A surface built largely from β-strands, with charged side chains set among hydrophobic ones, poses a mixed chemical problem: a binder must cover the nonpolar patches while accommodating the charges and exposed backbone around them. The site examined here, on a DUF2442 domain-containing protein from Tistrella, was of this kind, and the binder was an antibody Fv. All structures and binding outcomes were predictions, with no affinity measurements behind them.

Target sequence: MVMGAPLPRLAEAEPLDGRRVRLLWMSGETAIVDLAPILASRRIYAPLLGNEALFRGLRIAEWGNAIQWDGDLEISAVWLHRAQCMSCN

Starting Fv: VH: QITLKESGPTLVKPTQTLTLTCTFSGFSLNPTAIAVSWIRQPPGKALEWLALIGRNNTKFNNPSLKSRLTVTKDTSKNQVVLTMTNMDPVDTATYYCARARIFRPLDYWGQGTLVTVSS VL: DIQMTQSPSSLSTSVGDRVTITCRASQGINDFLAWYQQKPGKAPKLLIYEASSLQSGVASRFSGSGSGTDFTFTISSLQPEDVATYFCQQVSRAPYTFGQGTKLEIK

Predicted starting complex, target first:
């Protein structure tokens, strides 16, 4: 993230099959991101890999700065934005 | 049953401000991924997306009209209001409101209202 | 802004024929593409969303395919009630632009 650039903020998010999500950014851009690599990268996310019902209960944090799940689990919007841009070049 | 209906003036003079109200039923703007969009279509021409408003102050305006457009909502009345300033004859069009399921867009449309801008 | 280019601009064909309409995006839009049917004097009706998913209540003769930049809409066997103008719309990036439309007529 470049200093002085606005932080990415989510407007909406929707779970898809597997561990993918559909995202709407406050910029009006939509994207699909596969969260499996992120979920596999940290032990605290293991329940989200193993429990589809838990995963599908995702919601957006109040300020659009993260996706959240029950159990105090979250992934930041910054991380999600970087993950979708890994396929951008 | 999901319905939307546009209401407002059908004749507007150049430079005046247009205010259109979309009154809808059978859904609300509270659920995730539900929004209302405004679209217009000049007679015999292509559709032009104007704006979208959803929950949590989510708003997107077409940048080509950005300074002229304001979209607001009154969730207690199931209404969305489009305001467009400095109307010009080129803005003559049928104006529609439509429900957007943000990832499955514009699944229900109002019947449209023709707005004519002329002296 | 993402430009959506439809072809052909008009098409005249016979009942029972297969109809193919294409839509090209000026940049990649994944599968964030919808197809609409508009009959004269009426509002558009959503037929296809996510490039290939059939909207509920839409006849199975309508289908869509493609991803990225090139998309195809097909009517497998044209019926008289399919006379209309067809539009694509991208929903990848605001402003959510429409194609110019394809007017379909019966010979």
């Amino acid at each position: 993230m470049v200093m002085g650039a606005p932080l990415p903020r989510l407007a909406e998010a929707e779970p898809l099959d597997g561990r993918r999500v559909r995202l709407l950014w406050m910029s009006g851009e939509t994207a699909i991101v596969d969260l499996a690599p992120i979920l596999a990268s940290r032990r605290i996310y293991a329940p989200l890999l193993g429990n589809e019902a838990l995963f599908r209960g995702l919601r957006i944090a109040e300020w659009g700065n993260a996706i959240q799940w029950d159990g105090d689990l979250e992934i930041s919007a910054v991380w999600l934005h970087r993950a979708q841009c890994m396929s951008c070049n | 049953q999901i319905t939307l209906k546009e209401s407002g003036p059908t004749l507007v003079k150049p430079t005046q401000t247009l205010t259109l109200t979309c009154t809808f039923s059978g859904f609300s703007l509270n659920p995730t991924a539900i929004a209302v969009s405004w679209i217009r279509q000049p007679p015999g021409k292509a559709l032009e997306w104007l704006a979208l408003i959803g929950r949590n102050n989510t708003k997107f305006n077409n940048p080509s009209l950005k300074s002229r457009l304001t979209v607001t909502k009154d969730t207690s009345k199931n209404q969305v209001v489009l305001t467009m300033t400095n109307m010009d004859p080129v803005d003559t069009a049928t104006y529609y409101c439509a429900r957007a399921r943000i990832f499955r867009p514009l699944d229900y449309w109002g019947q449209g209202t023709l707005v004519t801008v002329s002296s | 802004d993402i430009q959506m280019t439809q072809s052909p601009s008009s098409l005249s064909t016979s009942v029972g024929d297969r109809v193919t309409i294409t839509c090209r995006a000026s940049q990649g839009i994944n599968d964030f593409l919808a197809w609409y049917q508009q009959k004269p004097g009426k509002a558009p009706k959503l037929l296809i969303y996510e490039a290939s998913s059939l909207q509920s209540g839409v006849a199975s003769r309508f289908s869509g395919s493609g991803s990225g930049t090139d998309f195809t809409f097909t009517i497998s066997s044209l019926q008289p009630e399919d006379v209309a103008t067809y539009f694509c719309q991208q929903v990848s990036r605001a402003p959510y632009t429409f194609g110019q439309g394809t007017k379909l007529e019966i010979k």

Residues are numbered sequentially along each chain; H: and L: mark the heavy and light chains, and target residues have no prefix. Each variant was made from, and compared with, the best design up to that point, called the baseline.

The first variant combined H:N57D, at a CDR-H2 residue without a persistent target contact, with L:R93H, which replaced a CDR-L3 arginine salt-bridged to E29. Predicted affinity rose, and the variant became the baseline. H:D57 formed a salt bridge with R9, L:H93 lay against E29, and CDR-H3 gained contacts with E12 and A13. The new charge pair or the closer packing may have helped, but the two substitutions could not be credited separately.

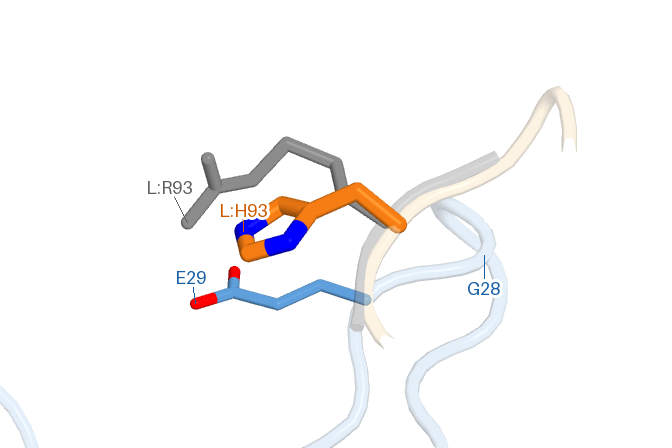
L:R93H is shown near G28 and E29, with the old side chain gray, the new one orange and target residues blue. Only one of the repeated predictions is pictured each time, with dashes for its possible hydrogen bonds; a bond that most other predictions lack is treated as absent in the text.

H:R55G removed a CDR-H2 side chain that both rested against E12 and paired with its charge. The calculation strongly disfavored it. No reliable bound structure emerged, so new contacts could not be assigned. The arginine probably anchored the loop to the carboxylate, and glycine may also have loosened the backbone.

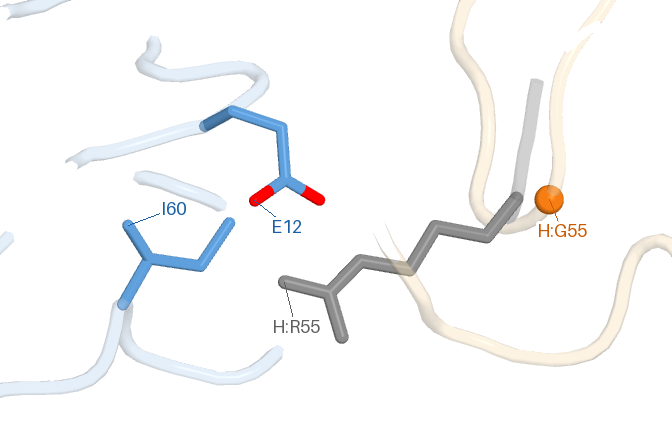
H:R55G is shown with target residues E12 and I60.

L:F32L and L:A94H were made together. L:F32, in CDR-L1, had covered R22, T30, A31 and I32, while L:A94, in CDR-L3, shared a backbone hydrogen bond with G28. Predicted affinity fell. The leucine reached only R22, and the histidine touched G28 without the hydrogen bond; the bond from L:V91 to T30 and the salt bridge to R9 also disappeared. Reduced coverage, disturbed backbone pairing or both could have been responsible.

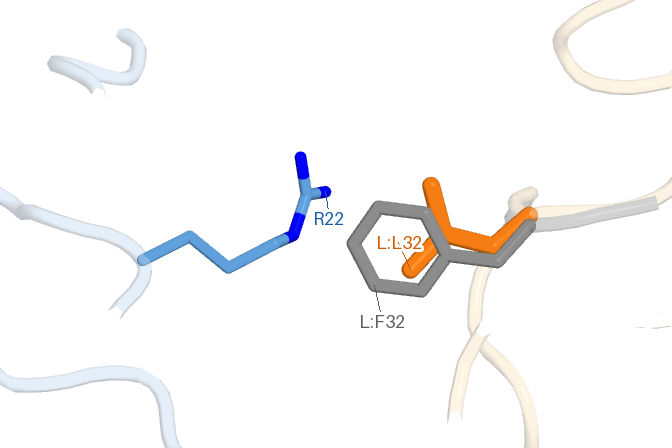
L:F32L is shown beside R22, with the old binder superposed on the new pose.

H:N30S and H:V36A altered two CDR-H1 residues, neither in regular contact with the target. By the model, this variant was less likely to bind. The new residues also stayed clear of the target, yet H:A33 lost contact with E12 and H:D57 lost its salt bridge. Direct contacts at the substituted positions offered no explanation; an indirect change in loop support was possible.

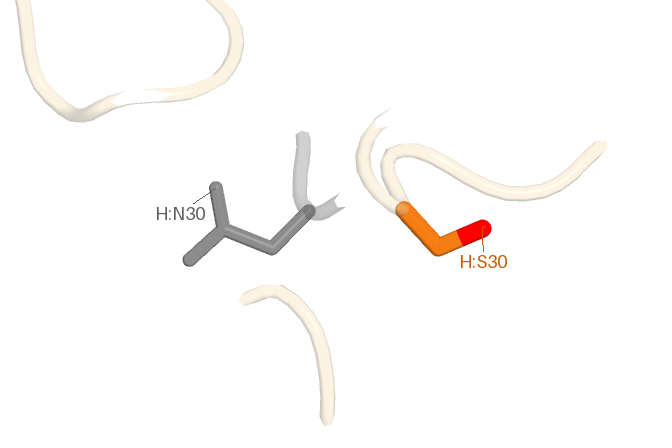
H:N30S is shown with no target residue close enough to draw.

H:F103L and L:F32S replaced two aromatic rings. H:F103, in CDR-H3, had spanned E12 to E14, R22 to L24 and T30, and L:F32 had covered R22 and T30 to I32. The pair was disfavored by the calculation. H:L103 met R22, T30 and I32, whereas L:S32 only grazed T30. The smaller side chains apparently gave up more packing than a new salt bridge between H:R101 and E14 could repay.

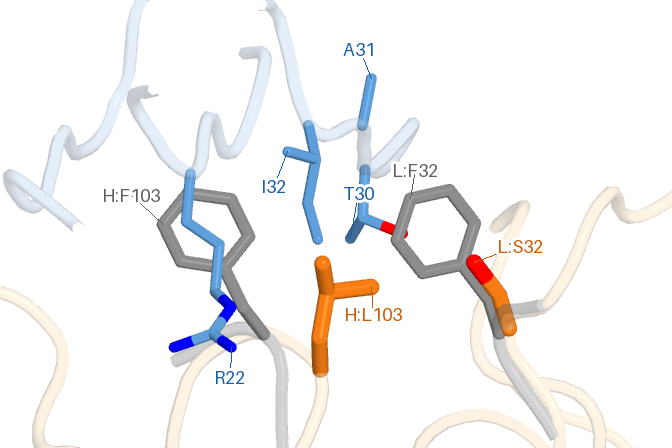
H:F103L and L:F32S are shown with R22, T30, A31 and I32, the old binder overlaid on the new pose.

H:D57I and H:R104H each replaced a salt-bridging residue, the first paired with R9 and the second, in CDR-H3, with E14. Predicted affinity was essentially unchanged, and the baseline was kept. H:I57 settled against M26, while H:H104 made only marginal contact with R22. Neither salt bridge therefore seemed indispensable, although hydrophobic contact with the methionine may have offset their loss.

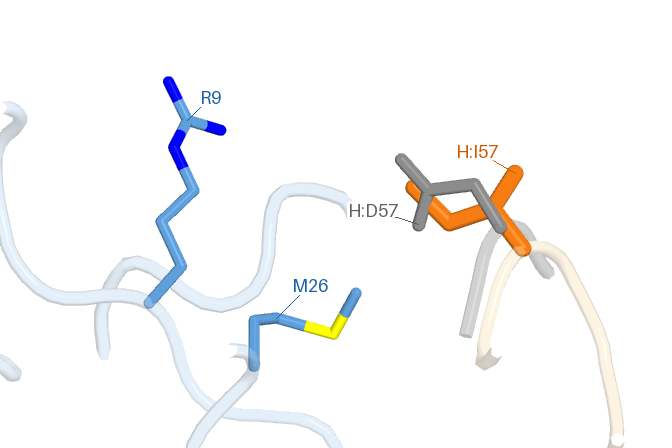
H:D57I is shown with R9 and M26.

H:F60Y and H:F103Y added a hydroxyl to each of two rings. H:F60, in CDR-H2, had rested on L24 and M26 to G28, and H:F103 on the strand surface around R22 to L24. Predicted affinity fell sharply, and the model could not place the antibody with confidence. A hydroxyl may have been crowded or buried without a partner, but which ring was responsible remained unresolved.

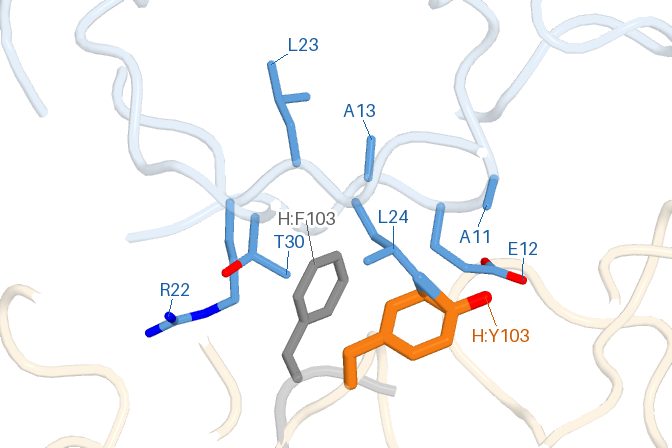
H:F103Y is shown among A11, E12, A13, R22, L23, L24 and T30.

H:F103Y was also combined with H:R55K, changing the ring on the strand surface and the arginine paired with E12. This variant was much less likely to bind, by the model, and gave no dependable complex. Lysine keeps the charge but lacks the reach and forked hydrogen bonding of arginine. The tyrosine, shared with the preceding variant, was also a plausible cause, although it was never tested alone.

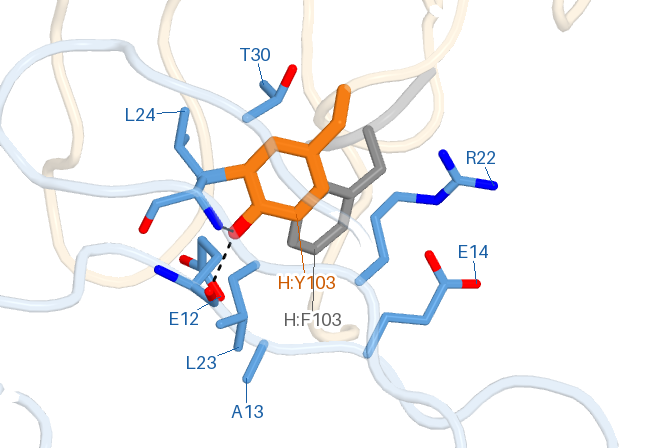
H:F103Y is shown with E12, A13, E14, R22, L23, L24 and T30.

H:T32P and H:A33L changed adjacent CDR-H1 residues; the threonine had brushed E12 and the alanine had lain against it. The calculation favored the pair, and both entered the baseline. H:P32 remained peripheral, but H:L33 contacted E12 and E14 and made a backbone hydrogen bond to E12, while H:F103 lost contact with E12 and A13. Leucine may have covered the aliphatic stems of the glutamates, and proline may have restrained the loop.

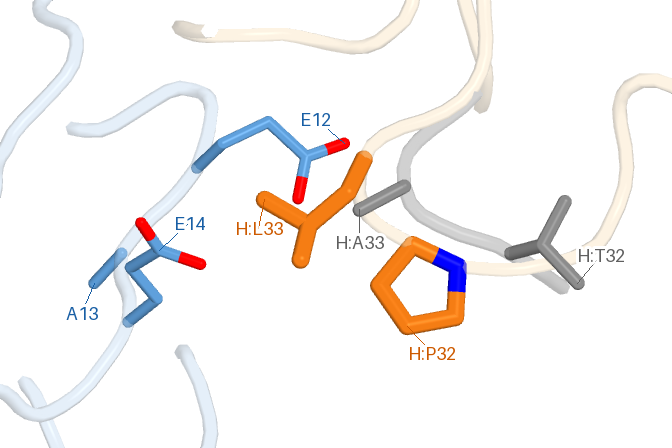
H:A33L and H:T32P are shown beside E12, A13 and E14.

H:P105G replaced a CDR-H3 proline that had no sustained contact with the target. Predicted affinity rose, and the substitution was carried forward. The glycine likewise stayed off the target, and the only new contact was between L:N30 and I32. This hardly explained the gain; a freer backbone may have let CDR-H3 seat with less strain.

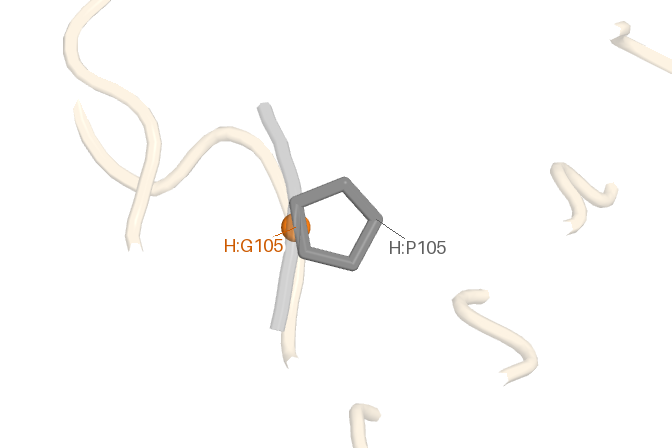
H:P105G is shown with no target residue within drawing range.

L:A94R put a long, charged side chain where alanine had touched G28 and paired with its backbone. The calculation had no clear preference, so alanine stayed. The arginine preserved both interactions and added a hydrogen bond to the S27 backbone, while L:H93 gained one to E29. The costs of desolvating and ordering a flexible side chain may have cancelled these additions.

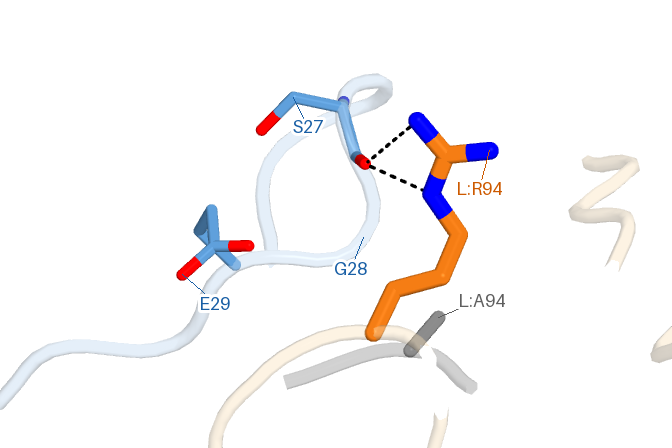
L:A94R is shown next to S27, G28 and E29.

H:I102R introduced a charge at a CDR-H3 position that had been in contact with E12 and L24. The result was a large fall in predicted affinity. The arginine touched the same residues but formed no salt bridge with E12; meanwhile H:F60 lost L24 and H:D57 lost R9, despite some added packing elsewhere. Even beside a glutamate, this position appeared to need a compact hydrophobic side chain.

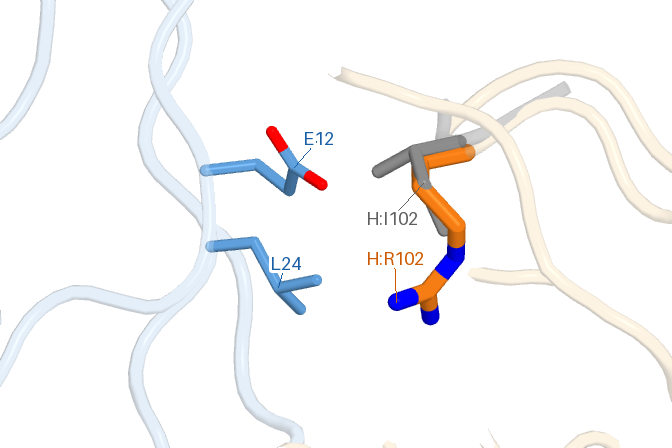
H:I102R is shown with E12 and L24.

H:F60N exchanged the ring lying across L24, M26, S27 and G28 for a small amide. The model rated this variant less likely to bind. The asparagine no longer reached L24 and only skimmed the other residues, suggesting that the broad nonpolar face of phenylalanine had been useful there.

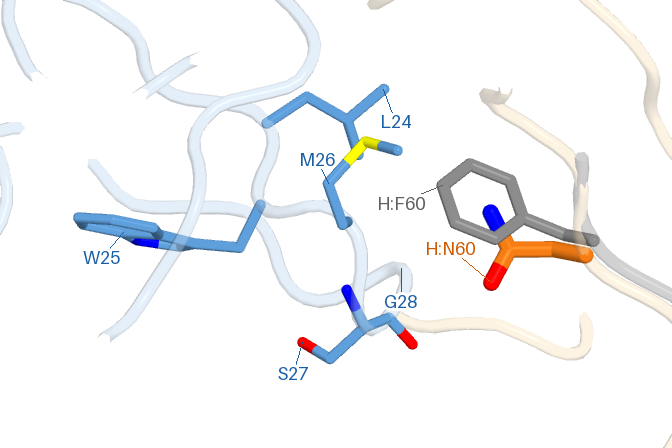
H:F60N is shown with L24, W25, M26, S27 and G28.

L:N30V and L:E50Q were introduced together. L:N30, in CDR-L1, had touched I32; L:E50, in CDR-L2, had formed a salt bridge with R22 but also sat near the like charge of E14. This variant was favored by the calculation and became the baseline. L:V30 lightly touched I32, as L:Q50 did E14 and R22. Salt bridges from H:R104 to E14 and L:D31 to R22 were also lost, but so was a close approach between H:R104 and R22. Relief of like-charge repulsion may have outweighed the lost pairs, though the valine could have contributed.

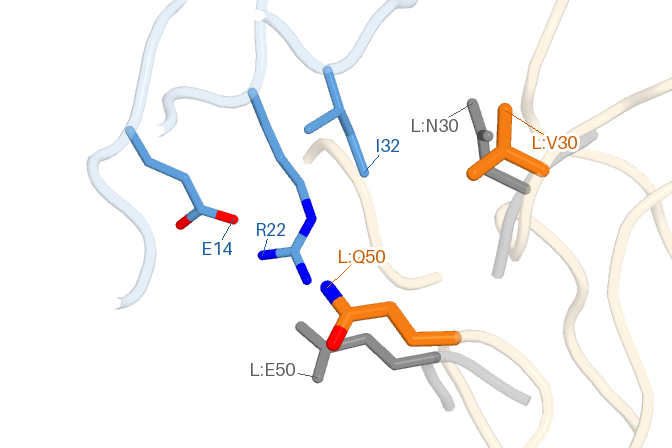
L:E50Q and L:N30V are shown with E14, R22 and I32.

L:D31V and L:S92Y replaced a CDR-L1 aspartate at the fringe of R22 and I32 and a CDR-L3 serine paired with the T30 backbone. Predicted affinity held about level, and neither was adopted. L:V31 made no lasting contact, while L:Y92 lay on T30 and kept part of the hydrogen bonding. L:H93 gained contacts with T30 and H:R104 regained E14, but L:Y96 lost its hydrogen bond to G28, so gains and losses plausibly balanced.

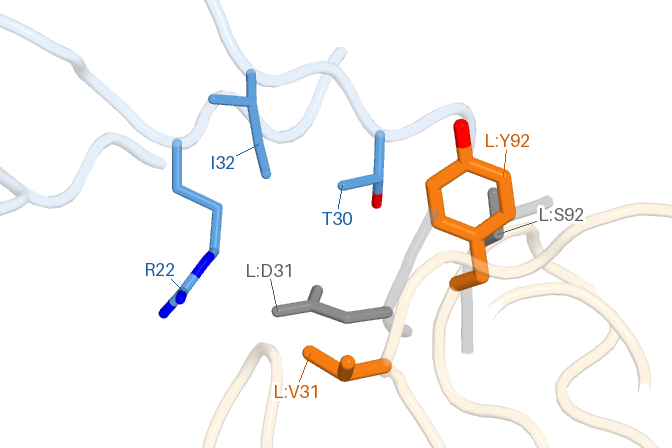
L:S92Y and L:D31V are shown near R22, T30 and I32.

L:F32D and L:V91K placed charges where the ring had covered R22 and T30 to I32 and the CDR-L3 valine had just reached T30. By the model, binding was about as likely as before, and the baseline stood. L:D32 formed a salt bridge with R22 and a hydrogen bond with T30, L:D31 also paired with R22, and L:K91 remained marginal. In this combination, polar interactions seemed able to replace aromatic packing.

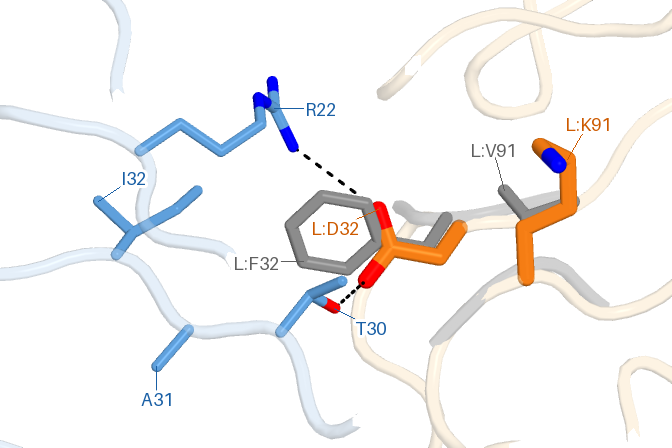
L:F32D and L:V91K are shown with R22, T30, A31 and I32.

H:F103V and L:F32T put short, β-branched residues in place of the ring over A13, E14, R22 to L24 and T30 and the ring over R22 and T30 to I32. The calculation heavily disfavored the pair. The antibody shifted on the target: H:V103 took over the patch formerly covered by L:F32, L:T32 scarcely reached T30, and the CDR-H2 salt bridges to E12 and R9 broke. Together, the rings had probably helped hold the interface in register.

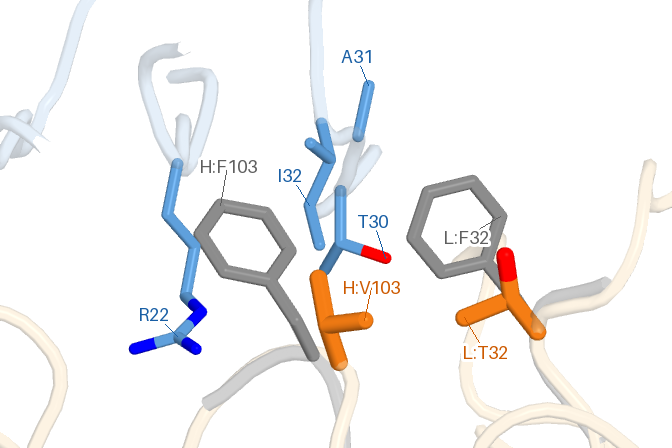
H:F103V and L:F32T are shown with R22, T30, A31 and I32, the old binder superposed on the new pose.

The best design overall was the baseline established with L:N30V and L:E50Q, which also carried H:T32P, H:A33L, H:N57D, H:P105G and L:R93H. The calculation favored it by a wide margin over the starting Fv and modelled its interface with confidence.

Final Fv: VH: QITLKESGPTLVKPTQTLTLTCTFSGFSLNPPLIAVSWIRQPPGKALEWLALIGRNDTKFNNPSLKSRLTVTKDTSKNQVVLTMTNMDPVDTATYYCARARIFRGLDYWGQGTLVTVSS VL: DIQMTQSPSSLSTSVGDRVTITCRASQGIVDFLAWYQQKPGKAPKLLIYQASSLQSGVASRFSGSGSGTDFTFTISSLQPEDVATYFCQQVSHAPYTFGQGTKLEIK

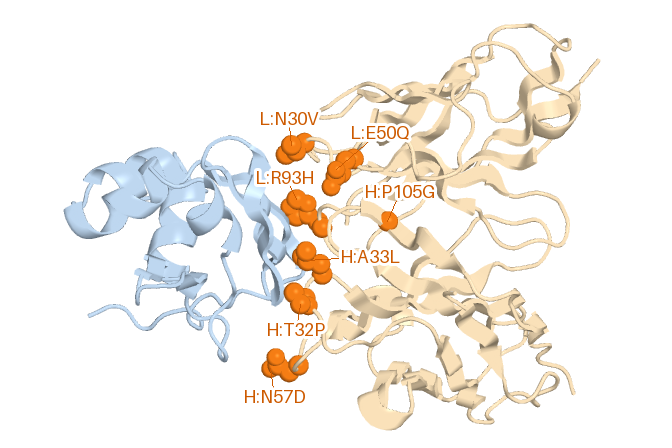
The final complex is shown with the target pale blue, the binder pale orange and side chains differing from the start as orange spheres.

Taken together, the predictions favored a hydrophobic center around L24, formed by phenylalanine at H:60, isoleucine at H:102 and, on the evidence of paired substitutions only, phenylalanine at H:103. Beside it, they favored arginine at H:55 to pair with E12, and leucine at H:33, introduced with H:P32, against E12 and E14. Glycine was preferred to proline at H:105, away from direct contact. In the light chain, the favored designs kept the backbone hydrogen bonds from L:S92 to T30 and from L:A94 to G28. L:32 accommodated either phenylalanine or, alongside L:K91, an aspartate paired with R22, and neutral L:Q50, together with L:V30, was preferred to an acid near E14.

The changes to avoid, by the model, were removing the H:R55 side chain, placing arginine at H:102, shrinking H:F60 to a small amide, and shrinking H:F103 and L:F32 together. Both combinations containing H:F103Y were also disfavored, as were L:F32L with L:A94H and H:N30S with H:V36A. Several other salt bridges could be traded away without predicted cost while the hydrophobic center and the pairing of H:R55 with E12 stayed intact.